Engineer: How does a nanobody grip a helical surface where hydrophobic side chains lie among charged ones, so that covering the first means accommodating the second? That is the problem on the bacterial HTH-type transcriptional regulator GlnR.

The target sequence is: MSLSKITAHMVKIDPDMPLYSIGVVEDILGIPQRILRTYEEKGVIRPSRSDTNRRLYSQTDLSKIQYVHYLTHIKKVNLSGVKEIFDLLGKIPAEAREIILAESEQEIQALSEEKKKILHEGAEDIEKEILTK

The starting nanobody is: DVQLVESGGGVVQPGGSLRLSCVASGYTISSRDMGWYRQAPGKEREKVAHINKYGDTLYADSAKGRFTISRDESKNTVYLQMNSLRPEDTAAYYCRALGTFLFFEYWGQGTLVTVSS

Backbone model:
């Protein structure tokens, strides 16, 4: 069993355990490491750190990153807007929040793997502008 | 709104058993990560058991072999079956639910378990 398969199995078991290096997160989600680092720099994602100060992500972090990436690359929201969306989500009733998030999850699941890849690769210049504003 | 309500706690002798229930309302537990935590007086809250959206389970070392987490989707309920209870299991037990994208977490009010002779 490859290291990627072993890591994916552990993700399914304990969502809070910080297990994934930034390179593994890139492999799992198809999101470039420079984007993942920008999410931390802008305070959108806060991964744990290993004893040697390397980033370690949990399954909870991976799921949040997936939603952030959806907002930035599908909905074309910059990171300042993502932070505002998170703030607003935290202030509305939980039932409404879960409905909104479930609709987003359904849209993400409906995207084809080819469309996800094309949007990811073709948005590199757009991502730079979104992430630096 | 989303609520988690625990029940089934009480006073029990060492070696006894209890089944805790967590009923969710305003929230469907199917395809969701759920967990049980406990907090003894003067201690930090600790994970006891977890069941992910696929049904895979994880237990703290202190609970392995004695506790079983399960869910009944038809009743929108998560259970913790606690067997071979010990005095050190005395704590408030809390149900935890993880929302969509594991992004938000929701907690119940807790149910007290006391194990004493």
């Amino acid at each position: 069993m490859s290291l990627s398969k072993i890591t994916a199995h552990m993700v399914k078991i304990d969502p809070d355990m910080p297990l994934y290096s930034i390179g593994v997160v890139e492999d799992i989600l198809g999101i470039p490491q420079r984007i993942l680092r920008t999410y931390e720099e802008k305070g959108v994602i806060r991964p744990s750190r290993s004893d040697t100060n390397r980033r370690l992500y949990s399954q909870t972090d991976l799921s949040k990153i997936q939603y952030v990436h959806y907002l930035t690359h599908i909905k074309k929201v910059n990171l300042s807007g993502v932070k505002e969306i998170f703030d607003l989500l935290g202030k509305i009733p939980a039932e409404a929040r879960e409905i909104i998030l479930a609709e987003s999850e359904q849209e993400i699941q409906a995207l084809s793997e080819e469309k996800k890849k094309i949007l990811h690769e073709g948005a590199e210049d757009i991502e730079k502008e979104i992430l630096t504003k | 709104d989303v609520q988690l309500v625990e029940s089934g706690g009480g006073v029990v002798q060492p070696g006894g058993s209890l089944r805790l229930s967590c009923v969710a309302s305003g929230y469907t537990i199917s395809s969701r990560d759920m967990g049980w935590y406990r907090q003894a007086p003067g201690k930090e809250r600790e994970k006891v058991a977890h069941i992910n959206k696929y049904g895979d389970t994880l237990y703290a070392d202190s609970a392995k072999g004695r506790f079983t987490i399960s869910r009944d989707e038809s009743k929108n309920t998560v259970y913790l079956q606690m067997n071979s209870l010990r005095p050190e299991d005395t704590a408030a037990y809390y149900c935890r639910a993880l929302g969509t994208f594991l992004f938000f977490e929701y907690w119940g009010q807790g149910t007290l378990v006391t194990v004493s002779s």

Analyst: All structures and binding effects here are computed predictions, and none is a laboratory measurement. Numbering is sequential along each chain, with no antibody scheme. In the starting model, the binder's CDR3 lies against the target's helices, while CDR2 and framework K47 meet the stretch from target I13 to D16.

Engineer: What does L98->I do in CDR3?

Analyst: It brings a large predicted loss. Binder L98 only grazes target P15, yet with isoleucine the complex has no reliable modelled arrangement. Branching next to the backbone may disturb the loop, but the contacts themselves do not explain the result. Leucine stays.

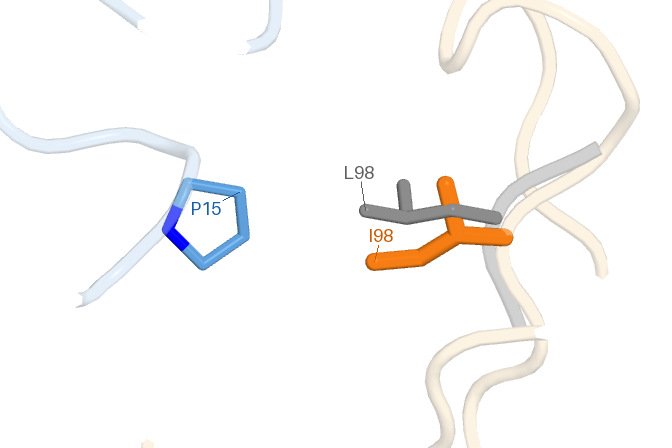
L98->I beside target P15, with the old side chain gray, the new one orange and target residues blue. Each close-up shows one of several predicted models, with close polar atoms joined by dashes; the text counts only contacts that most of the models share.

Engineer: And G99->Y, next door?

Analyst: That is expected to reduce affinity sharply. Binder G99 hardly meets target E98, and the tyrosine mutant cannot be placed on the target with confidence. The loop may need glycine's small size or backbone freedom, and the parent sequence keeps it.

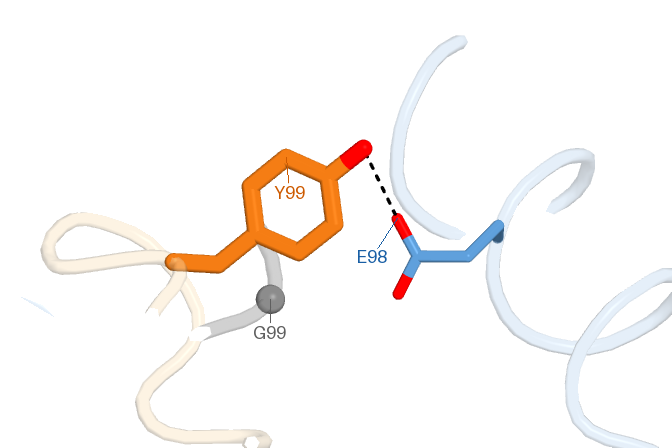
G99->Y shown with target E98.

Engineer: What about D56->F in CDR2?

Analyst: Predicted binding is essentially unchanged. The aspartate has no lasting contact, whereas phenylalanine rests against target K12, and binder N52 gains a hydrogen bond to the backbone of target V11. Added contacts need not add up to a benefit, and this mutation is left behind.

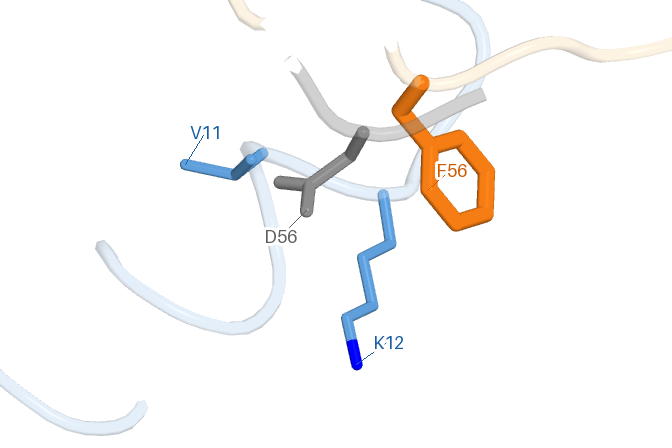
D56->F shown with target V11 and K12.

Engineer: How does F101->L fare in CDR3?

Analyst: It gives a predicted gain and enters the parent sequence. The phenylalanine lies against target S63, Y67, L101, S104, E105 and I108. Leucine touches less, keeping Y67 and E105, but its backbone now hydrogen bonds to target S63. The smaller side chain may let the loop settle better, apparently outweighing a new approach of like charges between binder D1 and target E95.

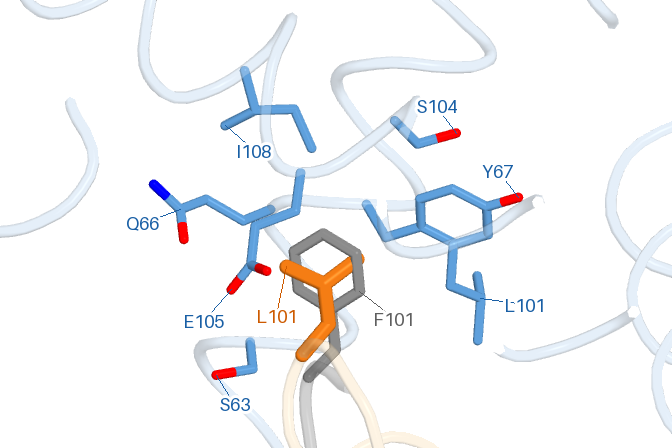
Binder F101->L among target S63, Y67, L101, E105 and I108.

Engineer: On that background, what happens with T100->P?

Analyst: Predicted binding is reduced, so threonine remains. Binder T100 hydrogen bonds to target E98 through both backbone and side chain, and touches target L101 and E105. Proline sits against target E98, L101 and A102, but has neither an amide hydrogen nor a hydroxyl to donate. Losing those bonds probably costs more than a new salt bridge from binder R32 to target E105 returns.

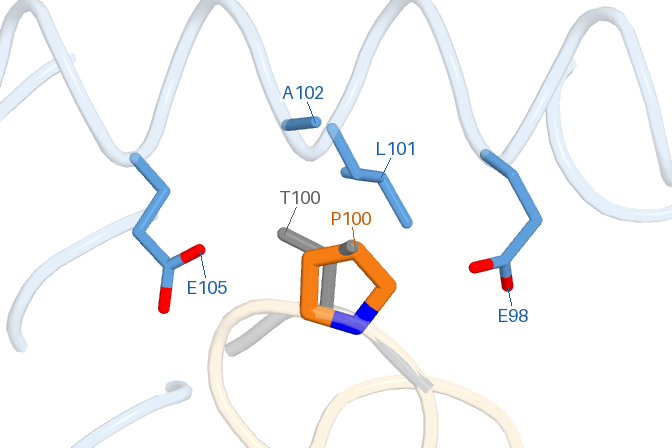
T100->P shown with target E98, L101, A102 and E105.

Engineer: What comes of L102->M?

Analyst: This mutation is expected to enhance affinity, and it is carried forward. Binder L102 contacts target Q59, T60 and S63. Methionine keeps Q59 and T60 and, in this model, trades S63 for target P15. Its longer, unbranched chain seems suited to spanning the space between the helix and that loop.

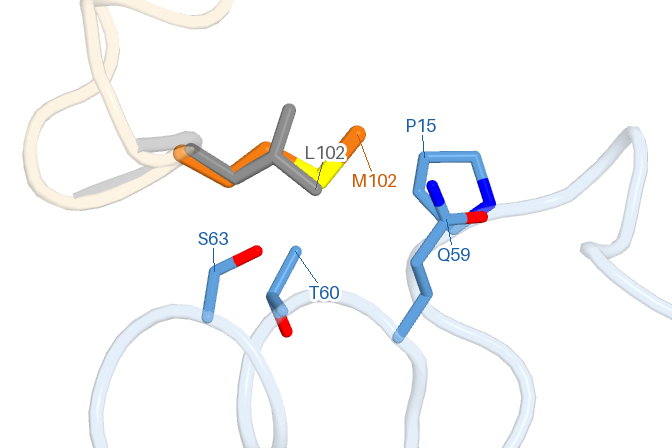
L102->M among target P15, Q59, T60 and S63.

Engineer: And F104->L, further along CDR3?

Analyst: Expected affinity is about the same, and F104 is retained. The ring covers target L89, G90, R97 and L101, while leucine reaches only R97 and L101. New contacts elsewhere may compensate: binder R32 pairs with target E98, and binder M102 and F103 engage target S63.

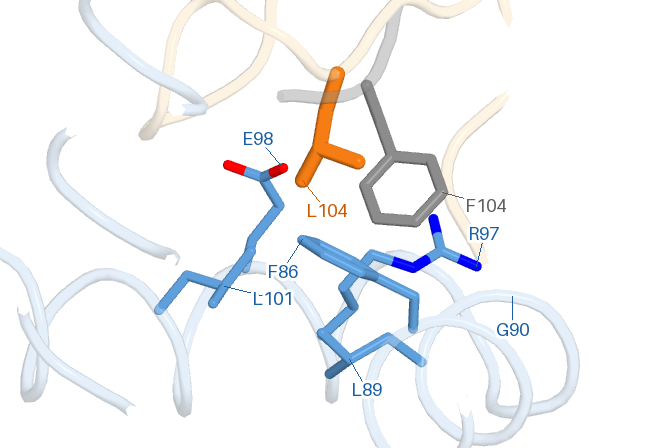
F104->L shown with target L89, G90, R97 and L101.

Engineer: What does adding a hydroxyl with F103->Y do?

Analyst: The result is a predicted loss, so the mutant is dropped. Binder F103 nestles against target K64, F86 and L101, and tyrosine loses the L101 contact. A polar hydroxyl may be hard to fit into this largely nonpolar spot without shifting the ring.

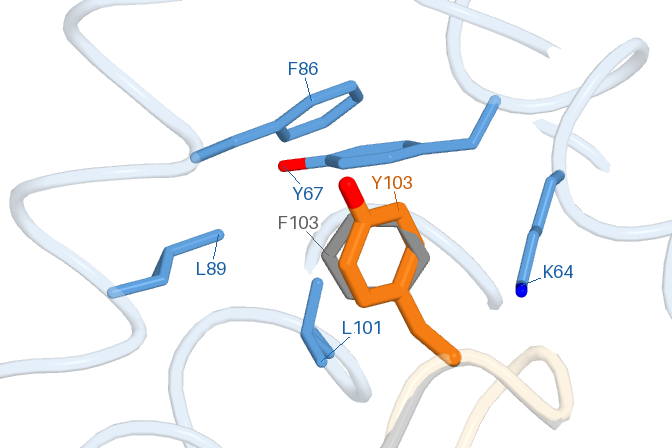
F103->Y among target K64, Y67, F86 and L101.

Engineer: And removing one, with Y54->F in CDR2?

Analyst: There is no appreciable change in predicted binding. Binder Y54 just brushes target V11, and phenylalanine makes no consistent contact, which suggests the hydroxyl contributes little. The parent sequence keeps tyrosine.

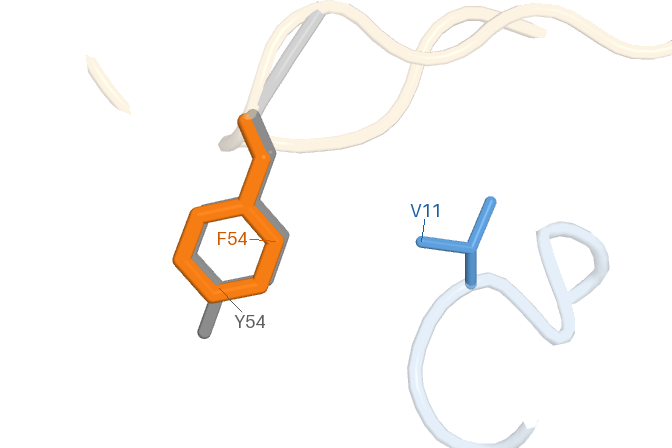
Y54->F shown with target V11.

Engineer: How does M102->H compare with the parent sequence?

Analyst: It is expected to reduce affinity, and methionine stays. Histidine touches target Q59, T60 and S63 and even hydrogen bonds to T60, but gives up methionine's contact with target P15. The bond may not repay that loss and the cost of stripping water from a polar ring.

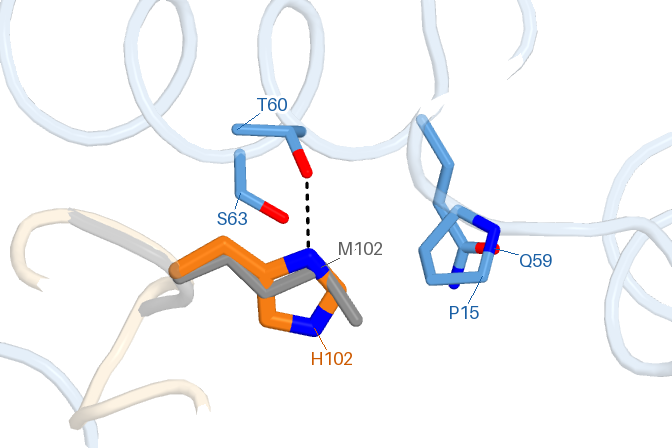
M102->H among target P15, Q59, T60 and S63.

Engineer: What about D33->Y in CDR1?

Analyst: Predicted binding falls, so it is not adopted. Binder D33 skims target I13 and P15, while tyrosine leans firmly on P15. However, binder H50 loses its own contact with that proline, and binder K47 loses its salt bridge to target D16. The ring appears to win its place at its neighbours' expense.

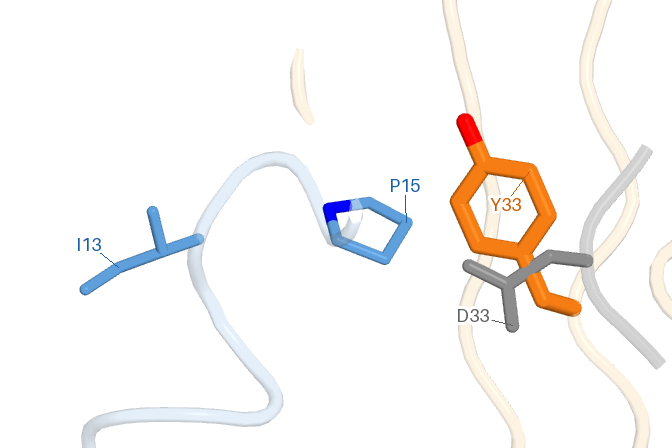
D33->Y shown with target I13 and P15.

Engineer: What is the effect of F103->L?

Analyst: Predicted binding is improved, and this mutant becomes the parent sequence. Leucine preserves the phenylalanine's contacts with target K64, F86 and L101 and adds target Y67. Taken with the tyrosine result, this suggests that a compact hydrophobic side chain fits between these helices better than a flat ring.

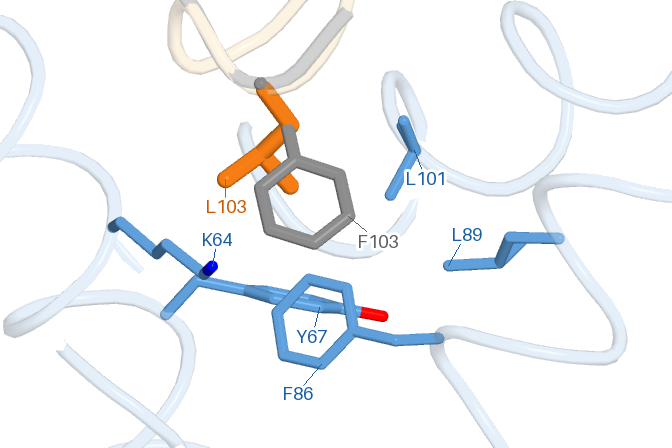
F103->L among target K64, Y67, F86 and L101.

Engineer: With L103 in the binder, how does D33->Y behave?

Analyst: Again it is a predicted loss, and aspartate is kept. Tyrosine turns a faint contact with target P15 into a solid one, and binder D56 now meets target K12. But binder K47 once more parts from target D16, and binder H50 from target P15. The repetition supports the idea that bulk here unsettles this patch.

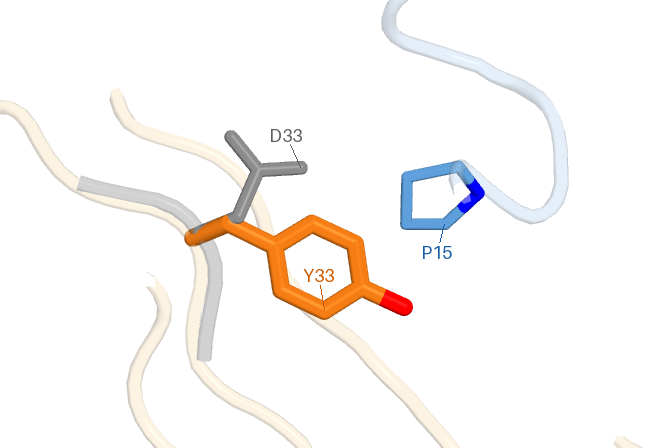
D33->Y beside target P15.

Engineer: What happens with M102->G?

Analyst: Affinity is expected to drop, so the parent sequence stands. Methionine here lies against target P15, Q59, T60 and S63, whereas glycine scarcely reaches T60. The backbone bond from binder L101 to target S63 also goes, as does the parent's salt bridge from binder R32 to target E105. The side chain may therefore help position the surrounding loop.

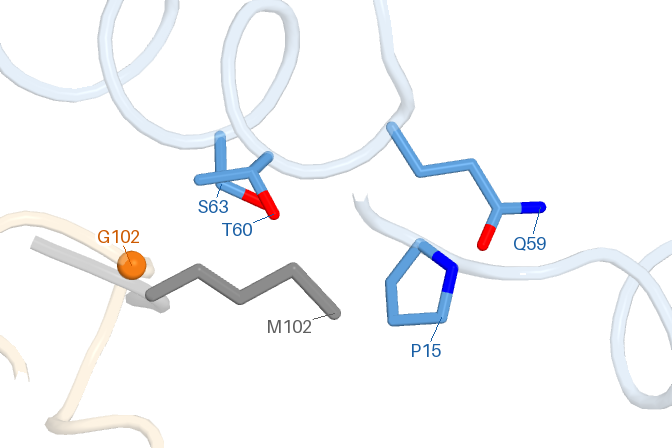
M102->G shown with target P15, Q59, T60 and S63.

Engineer: And G99->H?

Analyst: Predicted binding is greatly reduced, and glycine remains. Where G99 has only a glancing contact with target E98, histidine presses on target E98 and L101. Binder T100 loses its hydrogen bonds to E98, and binder R32 switches from target E105 to E98. As with tyrosine, a ring here probably forces the loop out of position.

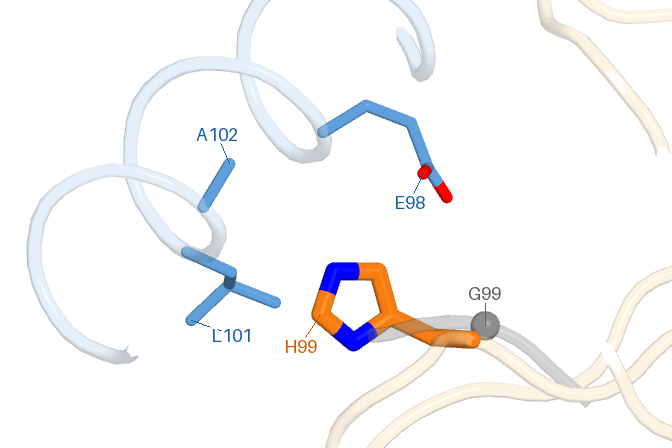
G99->H shown with target E98, L101 and A102.

Engineer: Which design comes out best overall?

Analyst: The one carrying F101->L + L102->M + F103->L, which has a confidently modelled interface and a large predicted gain over the start.

Its sequence is: DVQLVESGGGVVQPGGSLRLSCVASGYTISSRDMGWYRQAPGKEREKVAHINKYGDTLYADSAKGRFTISRDESKNTVYLQMNSLRPEDTAAYYCRALGTLMLFEYWGQGTLVTVSS

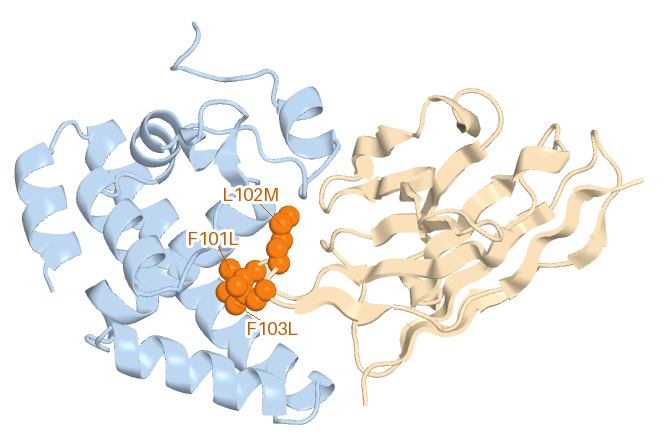
The whole final complex, with the target pale blue, the binder pale orange and the side chains from F101->L + L102->M + F103->L as orange spheres.

Engineer: So what does this target want from a binder?

Analyst: The predictions favor a hydrophobic, nonaromatic run in CDR3. Leucine at binder 101 meets target Y67, E105 and I108 while its backbone bonds to S63. Methionine at 102 links target P15 to Q59, T60 and S63, and leucine at 103 fits among target K64, Y67, F86 and L101. At binder 104, phenylalanine and leucine serve about equally.

Around that core, the predictions favor keeping binder L98 and G99, with T100 donating hydrogen bonds to target E98. The model also pairs binder K47 with target D14 and D16, binder R96 with target D16, binder R32 with target E105, and binder Y106 with target R97 and E98, though no mutant probes those binder positions directly.

In the binder, the predictions argue against isoleucine at 98, rings at 99, proline at 100, histidine or glycine at 102, and tyrosine at 33 or 103. They favor side chains that fit while preserving their neighbours' hydrogen bonds and salt bridges over ones that simply touch more of the target.